User: A tryptophan on a strand of RsfS, the bacterial ribosomal silencing factor, marks the site this 86-residue minibinder is modelled against.

Target: MFAQRIVELVEDKQASDIVMLDLRELNAFADYFVLCSGESDRQLKAILAAVEEGVEQEFKRHARAEGTSDTGWVLLDYDDVVVHIFSVALRDYYRLERLWSKATPVVVVQ

Starting binder: MEKKELLEVTIKIPADPTEDDIADAALEAYKILRKKRLKEYKKLRIIAEYDDGEELIVELPLGGNVRITAHEASAALFNAIEKRKQ

Predicted starting complex, target first:
């Protein structure tokens, strides 16, 4: 499954607080969100590269990307899956999973 | 391209909302924003109209990161409603 593979790619770069949310019953324009955090700008860049390169190589897909690692929030929009890569500080500040509390957590990796 | 000054979006929320009501309002706001052409505007205003006639307003600047801004606006709305409840 595409979203599960993204979870594996971010986990392989030791991203923290990895959550995959099933949004299919919420009609939220995506099927899944994948959220994760990195502790440094260097780690955020590594996570971002791993997702973009791994997805392109394995699935031949490209995201519409927003934000940058140095801002602490990168969003990768693959249409059916949206990936959020946060600094720890911004993950704690926005607490996005609270906004979608009715979404079903499918994967939780700490 | 010449940008319009303001995009204004209104959502309804029950007076004395539960946490589920707040999440529903934030999700509704997100869905509305995803349908709008945010790039055409300089500023976003979200008005939460309570059933008791009160209002709460959240404003954010708009730039090129429209998807991030839609999430950011929804989070700001959630936090503002939650803070007012307490």
């Amino acid at each position: 499954m595409f979203a599960q593979r993204i979870v594996e790619l971010v986990e392989d770069k030791q991203a923290s607080d990895i959550v995959m949310l099933d949004l299919r019953e919420l009609n939220a324009f995506a099927d899944y969100f994948v959220l994760c955090s990195g502790e440094s700008d260097r780690q955020l860049k590594a996570i971002l590269a791993a997702v973009e390169e791994g997805v392109e190589q394995e699935f031949k897909r490209h995201a519409r990307a927003e934000g940058t690692s140095d801002t602490g929030w990168v969003l990768l929009d693959y249409d059916d899956v949206v990936v959020h890569i946060f600094s720890v500080a911004l993950r704690d500040y926005y607490r996005l999973e609270r906004l979608w509390s009715k979404a079903t957590p499918v994967v939780v990796v700490q | 391209m010449e940008k319009k000054e303001l995009l204004e979006v209104t959502i309804k929320i029950p007076a004395d909302p539960t946490e589920d009501d707040i999440a529903d309002a934030a999700l509704e706001a997100y869905k509305i924003l995803r349908k709008k052409r945010l790039k055409e505007y300089k500023k976003l205003r979200i008005i939460a109209e309570y059933d008791d006639g009160e209002e709460l307003i959240v404003e954010l600047p708009l730039g090129g990161n429209v998807r991030i801004t839609a999430h950011e606006a929804s989070a700001a709305l959630f936090n503002a409603i939650e803070k007012r409840k307490q």

How do they meet?

Reply: That tryptophan is the target's Trp73. The binder's second helix lies across it, reaching from target Glu66 to Arg98, while its first helix covers target Phe29 and Trp100. All structures and changes in binding here come from computation, not measurement.

User: The first step combines Asp20 to Trp, Lys31 to Ile, Val66 to Arg and Glu72 to Leu in the binder. What happens?

Reply: It is predicted to bind worse, so the start stays. Trp20 gains packing against target Ser101 and Lys102, but hydrogen bonds to the target's Leu26 backbone, Glu66 and Tyr94 disappear. Those losses may outweigh the gain, though no single substitution can be blamed.

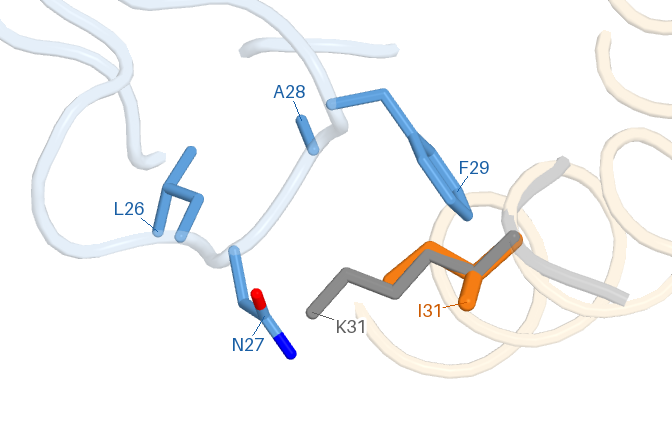
Lys31 to Ile near target Leu26 and Phe29, with the old side chain gray, the new one orange and target residues blue. Each close-up shows one of several predicted models, with close polar atoms joined by dashes; a bond that most other predictions lack is treated as absent in the text.

User: What about Ala76 to Glu, in the second helix?

Reply: Predicted affinity is higher, and Glu76 is carried forward. Alanine has no lasting contact, whereas glutamate packs against target Tyr93 and hydrogen-bonds to it. Binder Asn79 also gains a hydrogen bond to target Arg98. The longer polar side chain probably helps by reaching an unused partner.

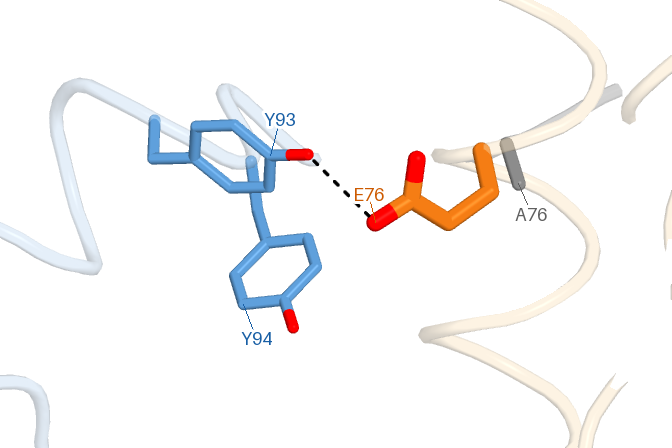
Ala76 to Glu beside target Tyr93 and Tyr94.

User: And Glu72 to Asp, one turn away?

Reply: This variant is far less likely to bind, by the model, and is dropped. Glu72 rests against target Trp73 and Tyr94, hydrogen-bonding to the tyrosine. With aspartate, no reliable complex emerges. Being one carbon shorter, it may hold its charge near the rings without reaching that partner.

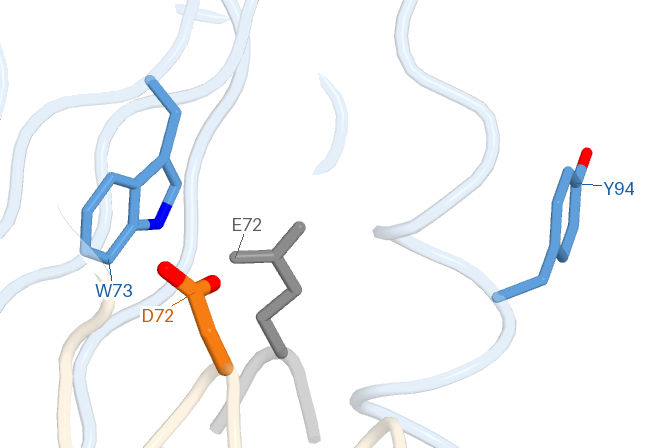
Glu72 to Asp with target Trp73 and Tyr94.

User: How does Leu27 to Ile fare, in the first helix?

Reply: It is predicted to bind more tightly and is kept. Both side chains touch target Trp100, while packing elsewhere shifts around target Leu96 and Leu99. Isoleucine's branching may fit better, but the contacts give no clear explanation.

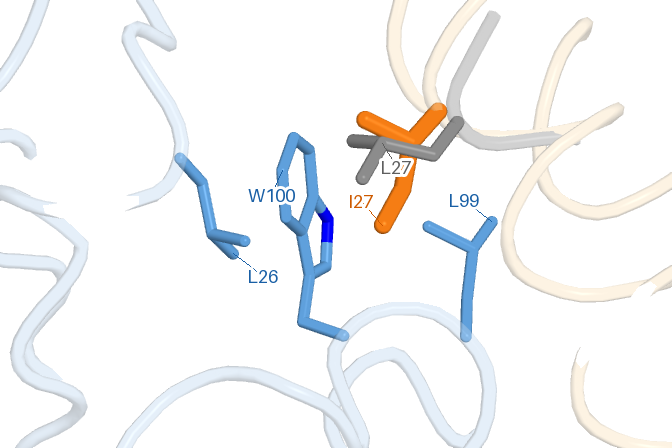
Leu27 to Ile among target Leu26, Leu99 and Trp100.

User: Suppose Met1 to Gly, Ile68 to Leu, Thr69 to Glu and Glu82 to Trp come together?

Reply: The combination is predicted to bind better and becomes the best design so far. Leu68 keeps the contacts with target Glu66 and Trp73 but leaves Leu75. Trp82 replaces a salt bridge to target Arg98 with packing, plausibly because aromatic rings suit arginine's flat, charged end. Binder Glu19 now pairs with that arginine, while positions 1 and 69 make no stable contact. The credit belongs to the set.

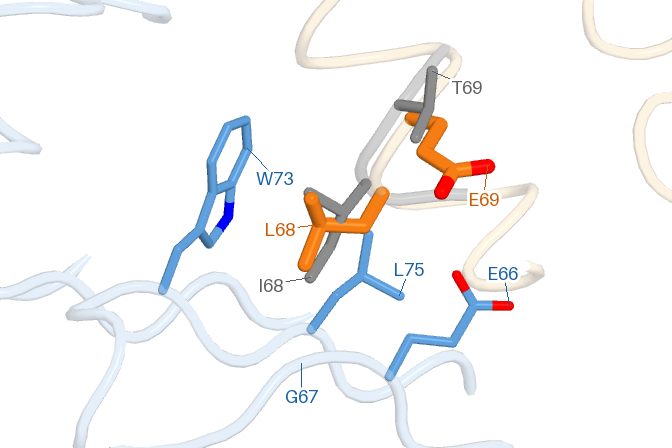
Ile68 to Leu and Thr69 to Glu near target Glu66, Trp73 and Leu75.

User: What does Lys35 to Gln do?

Reply: Predicted affinity is about the same, so lysine stays. Either residue leans from the first helix onto target Phe29, suggesting that the charge matters little.

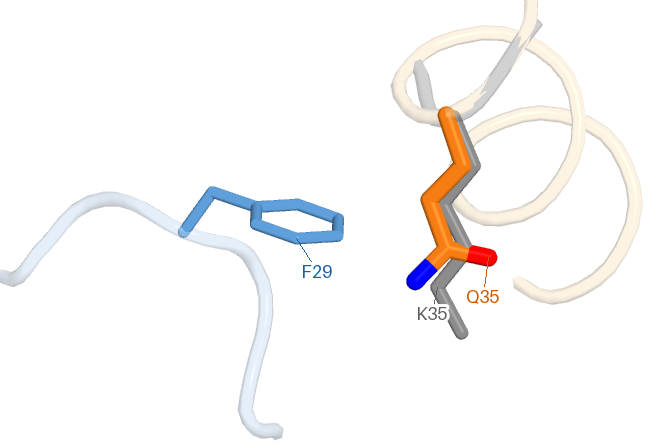
Lys35 to Gln beside target Phe29.

User: And Asn65 to Glu, in the loop before the second helix?

Reply: The design is predicted to bind more weakly, so asparagine remains. Asn65 touches target Glu66 and hydrogen-bonds to the backbone of target Gly67. Glutamate does neither, and binder Val66 loses its backbone hydrogen bond too. Repulsion from the target's Glu66 is a likely cause.

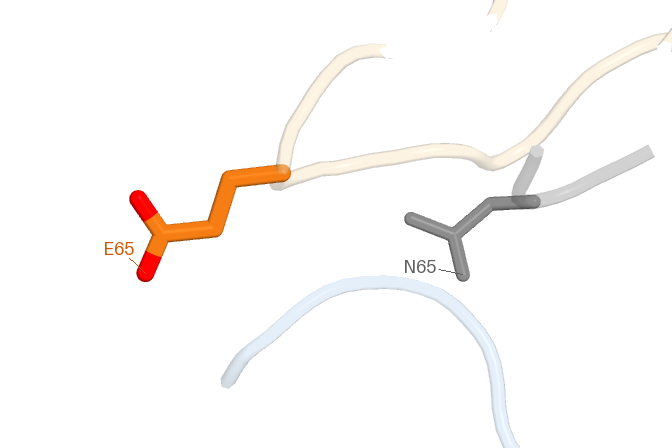
Asn65 to Glu, with the old binder laid onto the new pose and no target residue near enough to draw.

User: What about Lys31 to Ile alone?

Reply: Modelled binding is essentially unchanged, and the substitution is not kept. Isoleucine gives up the hydrogen bond to the target's Leu26 backbone but still covers its Phe29. The first step's setback therefore probably involves the other substitutions, although the surrounding design differs.

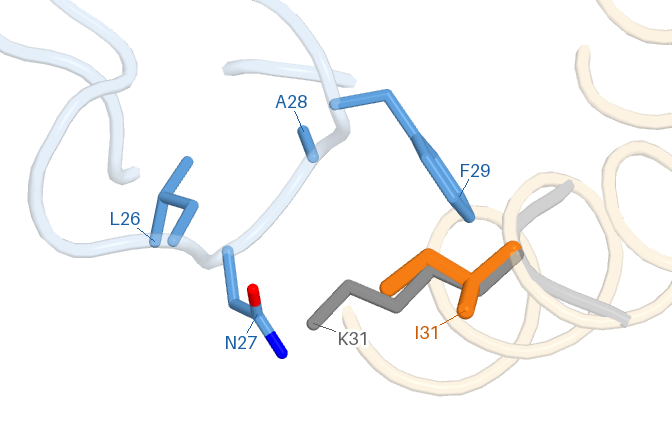
Lys31 to Ile facing target Leu26 through Phe29.

User: And Lys31 to Met?

Reply: It is predicted to bind about as well, so Lys31 stays. Methionine loses the same hydrogen bond and spreads over target Ala28, Phe29 and Trp100, while binder Glu72 loses its bond to target Tyr94. The broader packing brings no evident net benefit.

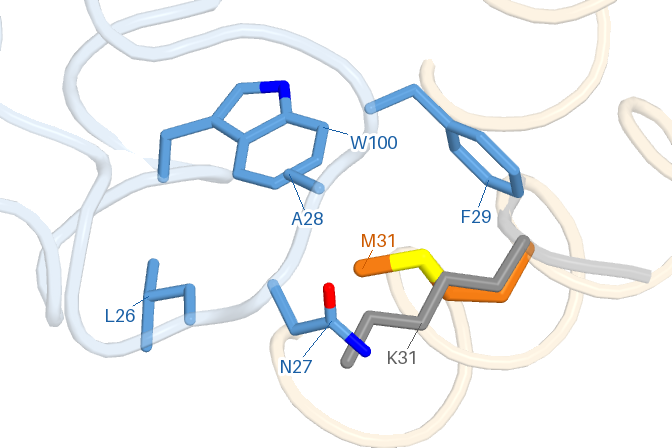
Lys31 to Met with target Ala28, Phe29 and Trp100.

User: What follows from Ala23 to Ser, also in the first helix?

Reply: Predicted affinity holds level, and alanine is retained. Alanine only grazes target Leu99 and Ser101, whereas serine hydrogen-bonds to that leucine's backbone. Contacts lost at binder Ile27 and Asn65, or the cost of taking a hydroxyl out of water, may cancel the gain.

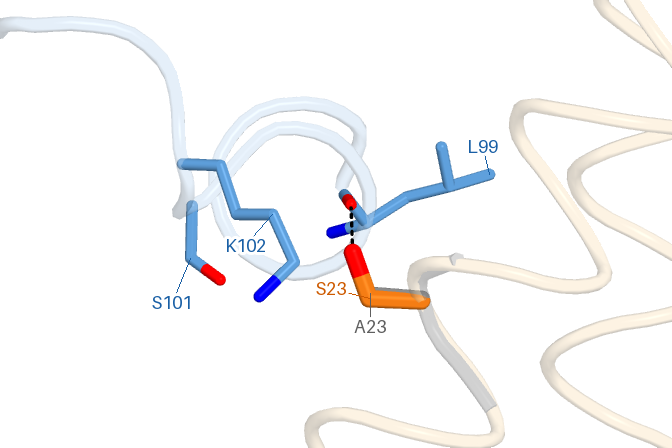
Ala23 to Ser near target Leu99, Ser101 and Lys102.

User: How about Leu68 to Met, early in the second helix?

Reply: Predicted affinity is lower, so leucine stays. Methionine keeps the contacts with target Glu66 and Trp73 and adds Gly67, Val74 and Leu75. However, binder Asn65 loses its hydrogen bond, and binder Ala75 and Glu76 come away from target Tyr94. The longer side chain may nudge the helix out of place.

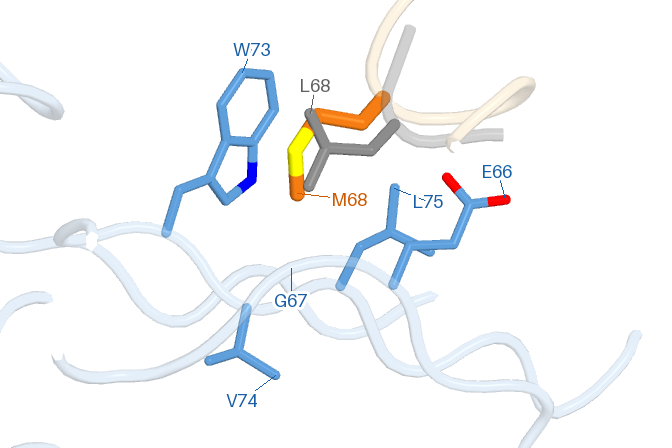
Leu68 to Met against target Glu66, Gly67 and Trp73 through Leu75.

User: What if a step combines Leu6 to Ile, Val66 to Pro, Leu68 to Lys and Trp82 to Glu?

Reply: That design is predicted to bind worse and is set aside. Position 6, in a strand, stays off the interface. Pro66 loses the backbone hydrogen bond to target Glu66, Lys68 brings a charge beside target Trp73, and Glu82 trades aromatic packing for salt bridges with target Arg95 and Arg98. Their separate effects are unresolved.

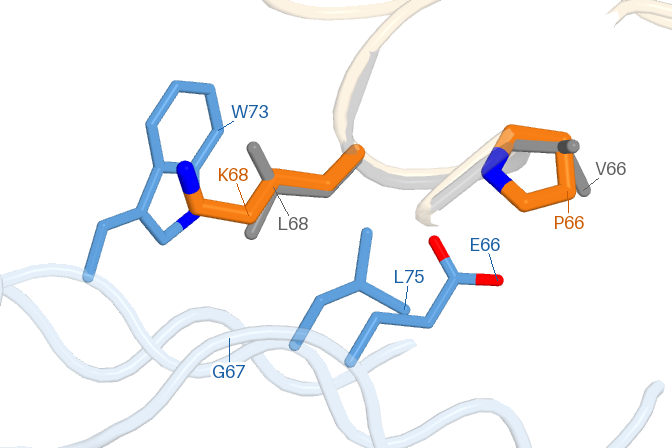
Leu68 to Lys and Val66 to Pro near target Glu66, Gly67 and Trp73.

User: And Asn65 to Phe?

Reply: The model finds it about equally likely to bind, so asparagine stays. The ring lies against target Glu66 and Gly67 in place of the hydrogen bond. This supports the idea that glutamate's trouble here is charge rather than size.

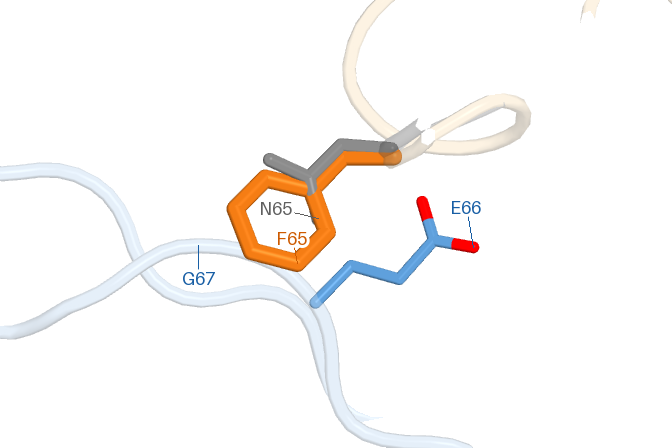
Asn65 to Phe beside target Glu66 and Gly67.

User: What about Ala23 to Ser, Arg67 to His, Leu68 to Arg and Lys85 to Arg together?

Reply: Predicted binding is similar, and none is carried forward. Ser23 again bonds to the target's Leu99 backbone. His67 replaces salt bridges to target Glu66 and Asp77 with a hydrogen bond to the latter, and Arg85 has no lasting contact. Arg68 lies on target Trp73 and hydrogen-bonds to its backbone and to target Thr71, which may help accommodate a charge there.

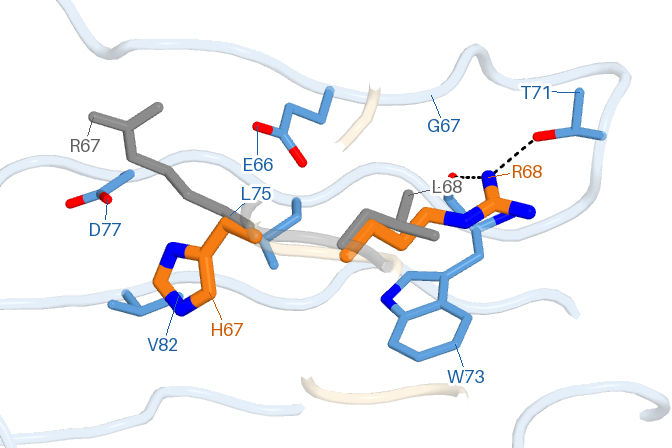
Arg67 to His and Leu68 to Arg with target Glu66, Thr71, Trp73 and Asp77.

User: And Ala23 to Leu, Tyr30 to Arg, Ala75 to Lys and Glu76 to Asp?

Reply: By the model, binding is far less likely, and the set is dropped. The variant cannot be placed reliably, so only the old contacts offer clues: Tyr30 meets target Trp100, Ala75 meets target Tyr94, and Glu76 bonds to target Tyr93. Crowding at binder positions 23 and 75, new charges against rings and a shortened acid could each contribute.

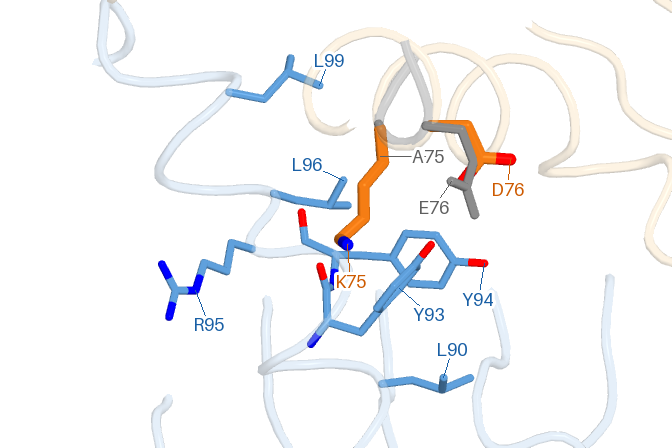
Ala75 to Lys and Glu76 to Asp, laid onto the earlier design's pose, near target Tyr93, Tyr94 and Leu99.

User: What does Ile27 to Phe do?

Reply: It is predicted to bind more weakly, so isoleucine remains. Phenylalanine still touches target Trp100 but exchanges Leu99 for Ala28. Binder Glu19 and Trp82 both lose target Arg98, and binder Lys31 loses its hydrogen bond. The ring may be too bulky, shifting the surrounding interface.

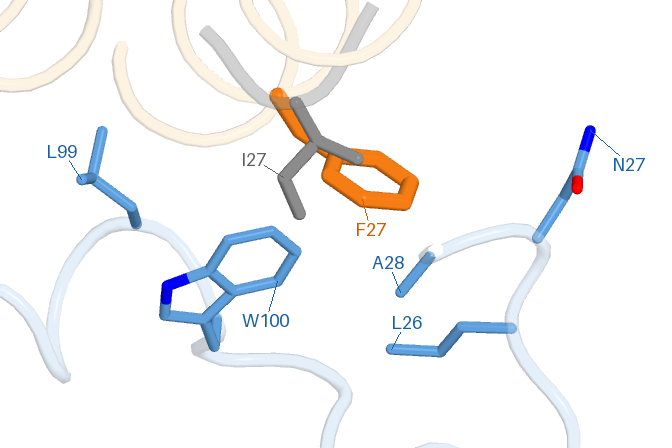
Ile27 to Phe among target Ala28, Leu99 and Trp100.

User: How does Val66 to Pro fare alone?

Reply: Predicted affinity hardly moves, and valine is retained. Proline cannot donate a backbone hydrogen bond to target Glu66, but it packs there instead, and proline often suits the start of a helix. It seems unlikely to explain the earlier combination's result by itself.

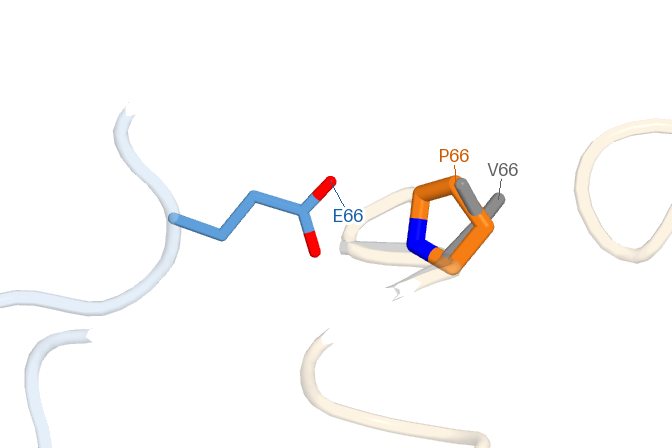
Val66 to Pro beside target Glu66.

User: And its neighbour, Arg67 to Asn?

Reply: It is predicted to bind about as tightly, so arginine stays. Asparagine loses the salt bridges but keeps the backbone bond to target Glu66, touches target Leu75 and hydrogen-bonds to target Asp77. Removing a positive charge near target Arg64 may offset the loss.

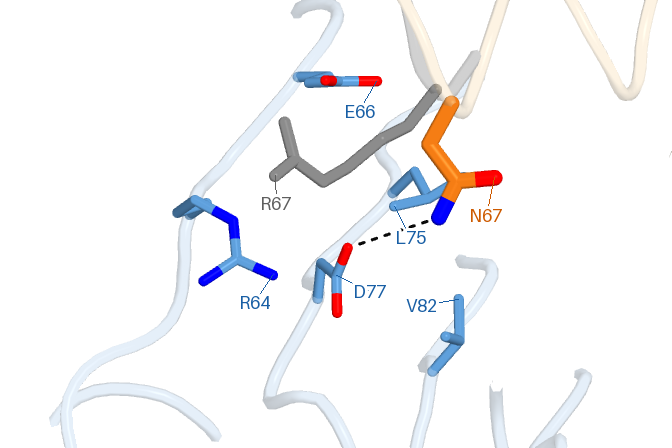
Arg67 to Asn with target Arg64, Glu66, Leu75 and Asp77.

User: Which design is best overall?

Reply: The one from the fifth step, which is predicted to bind far better than the start. It carries Met1 to Gly, Leu27 to Ile, Ile68 to Leu, Thr69 to Glu, Ala76 to Glu and Glu82 to Trp.

Its sequence: GEKKELLEVTIKIPADPTEDDIADAAIEAYKILRKKRLKEYKKLRIIAEYDDGEELIVELPLGGNVRLEAHEASAELFNAIWKRKQ

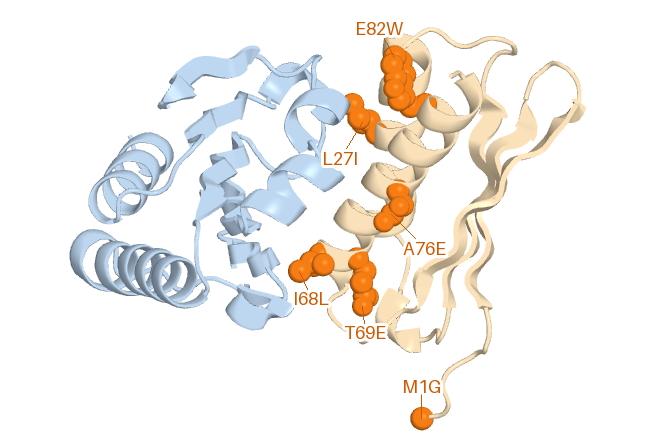
The final complex, with the target pale blue, the binder pale orange and side chains that differ from the start as orange spheres.

User: So what does this target want from a binder?

Reply: The predictions favor glutamates at binder positions 72 and 76, long enough to hydrogen-bond to target Tyr94 and Tyr93, and isoleucine at 27 against target Leu99 and Trp100. They favor Leu68 on target Trp73 and Trp82 on target Arg98 as part of a group. Binder Tyr30 and His71 also cover aromatic residues, though neither is varied alone, and the start of the second helix holds target Glu66 through backbone hydrogen bonds.

Binder positions 31, 35, 66 and 67 tolerate the single substitutions tried. The predictions disfavor aspartate at 72, glutamate at 65, phenylalanine at 27 and methionine at 68. Reach and fit appear to count for more than extra contacts, especially when those come at the expense of existing ones.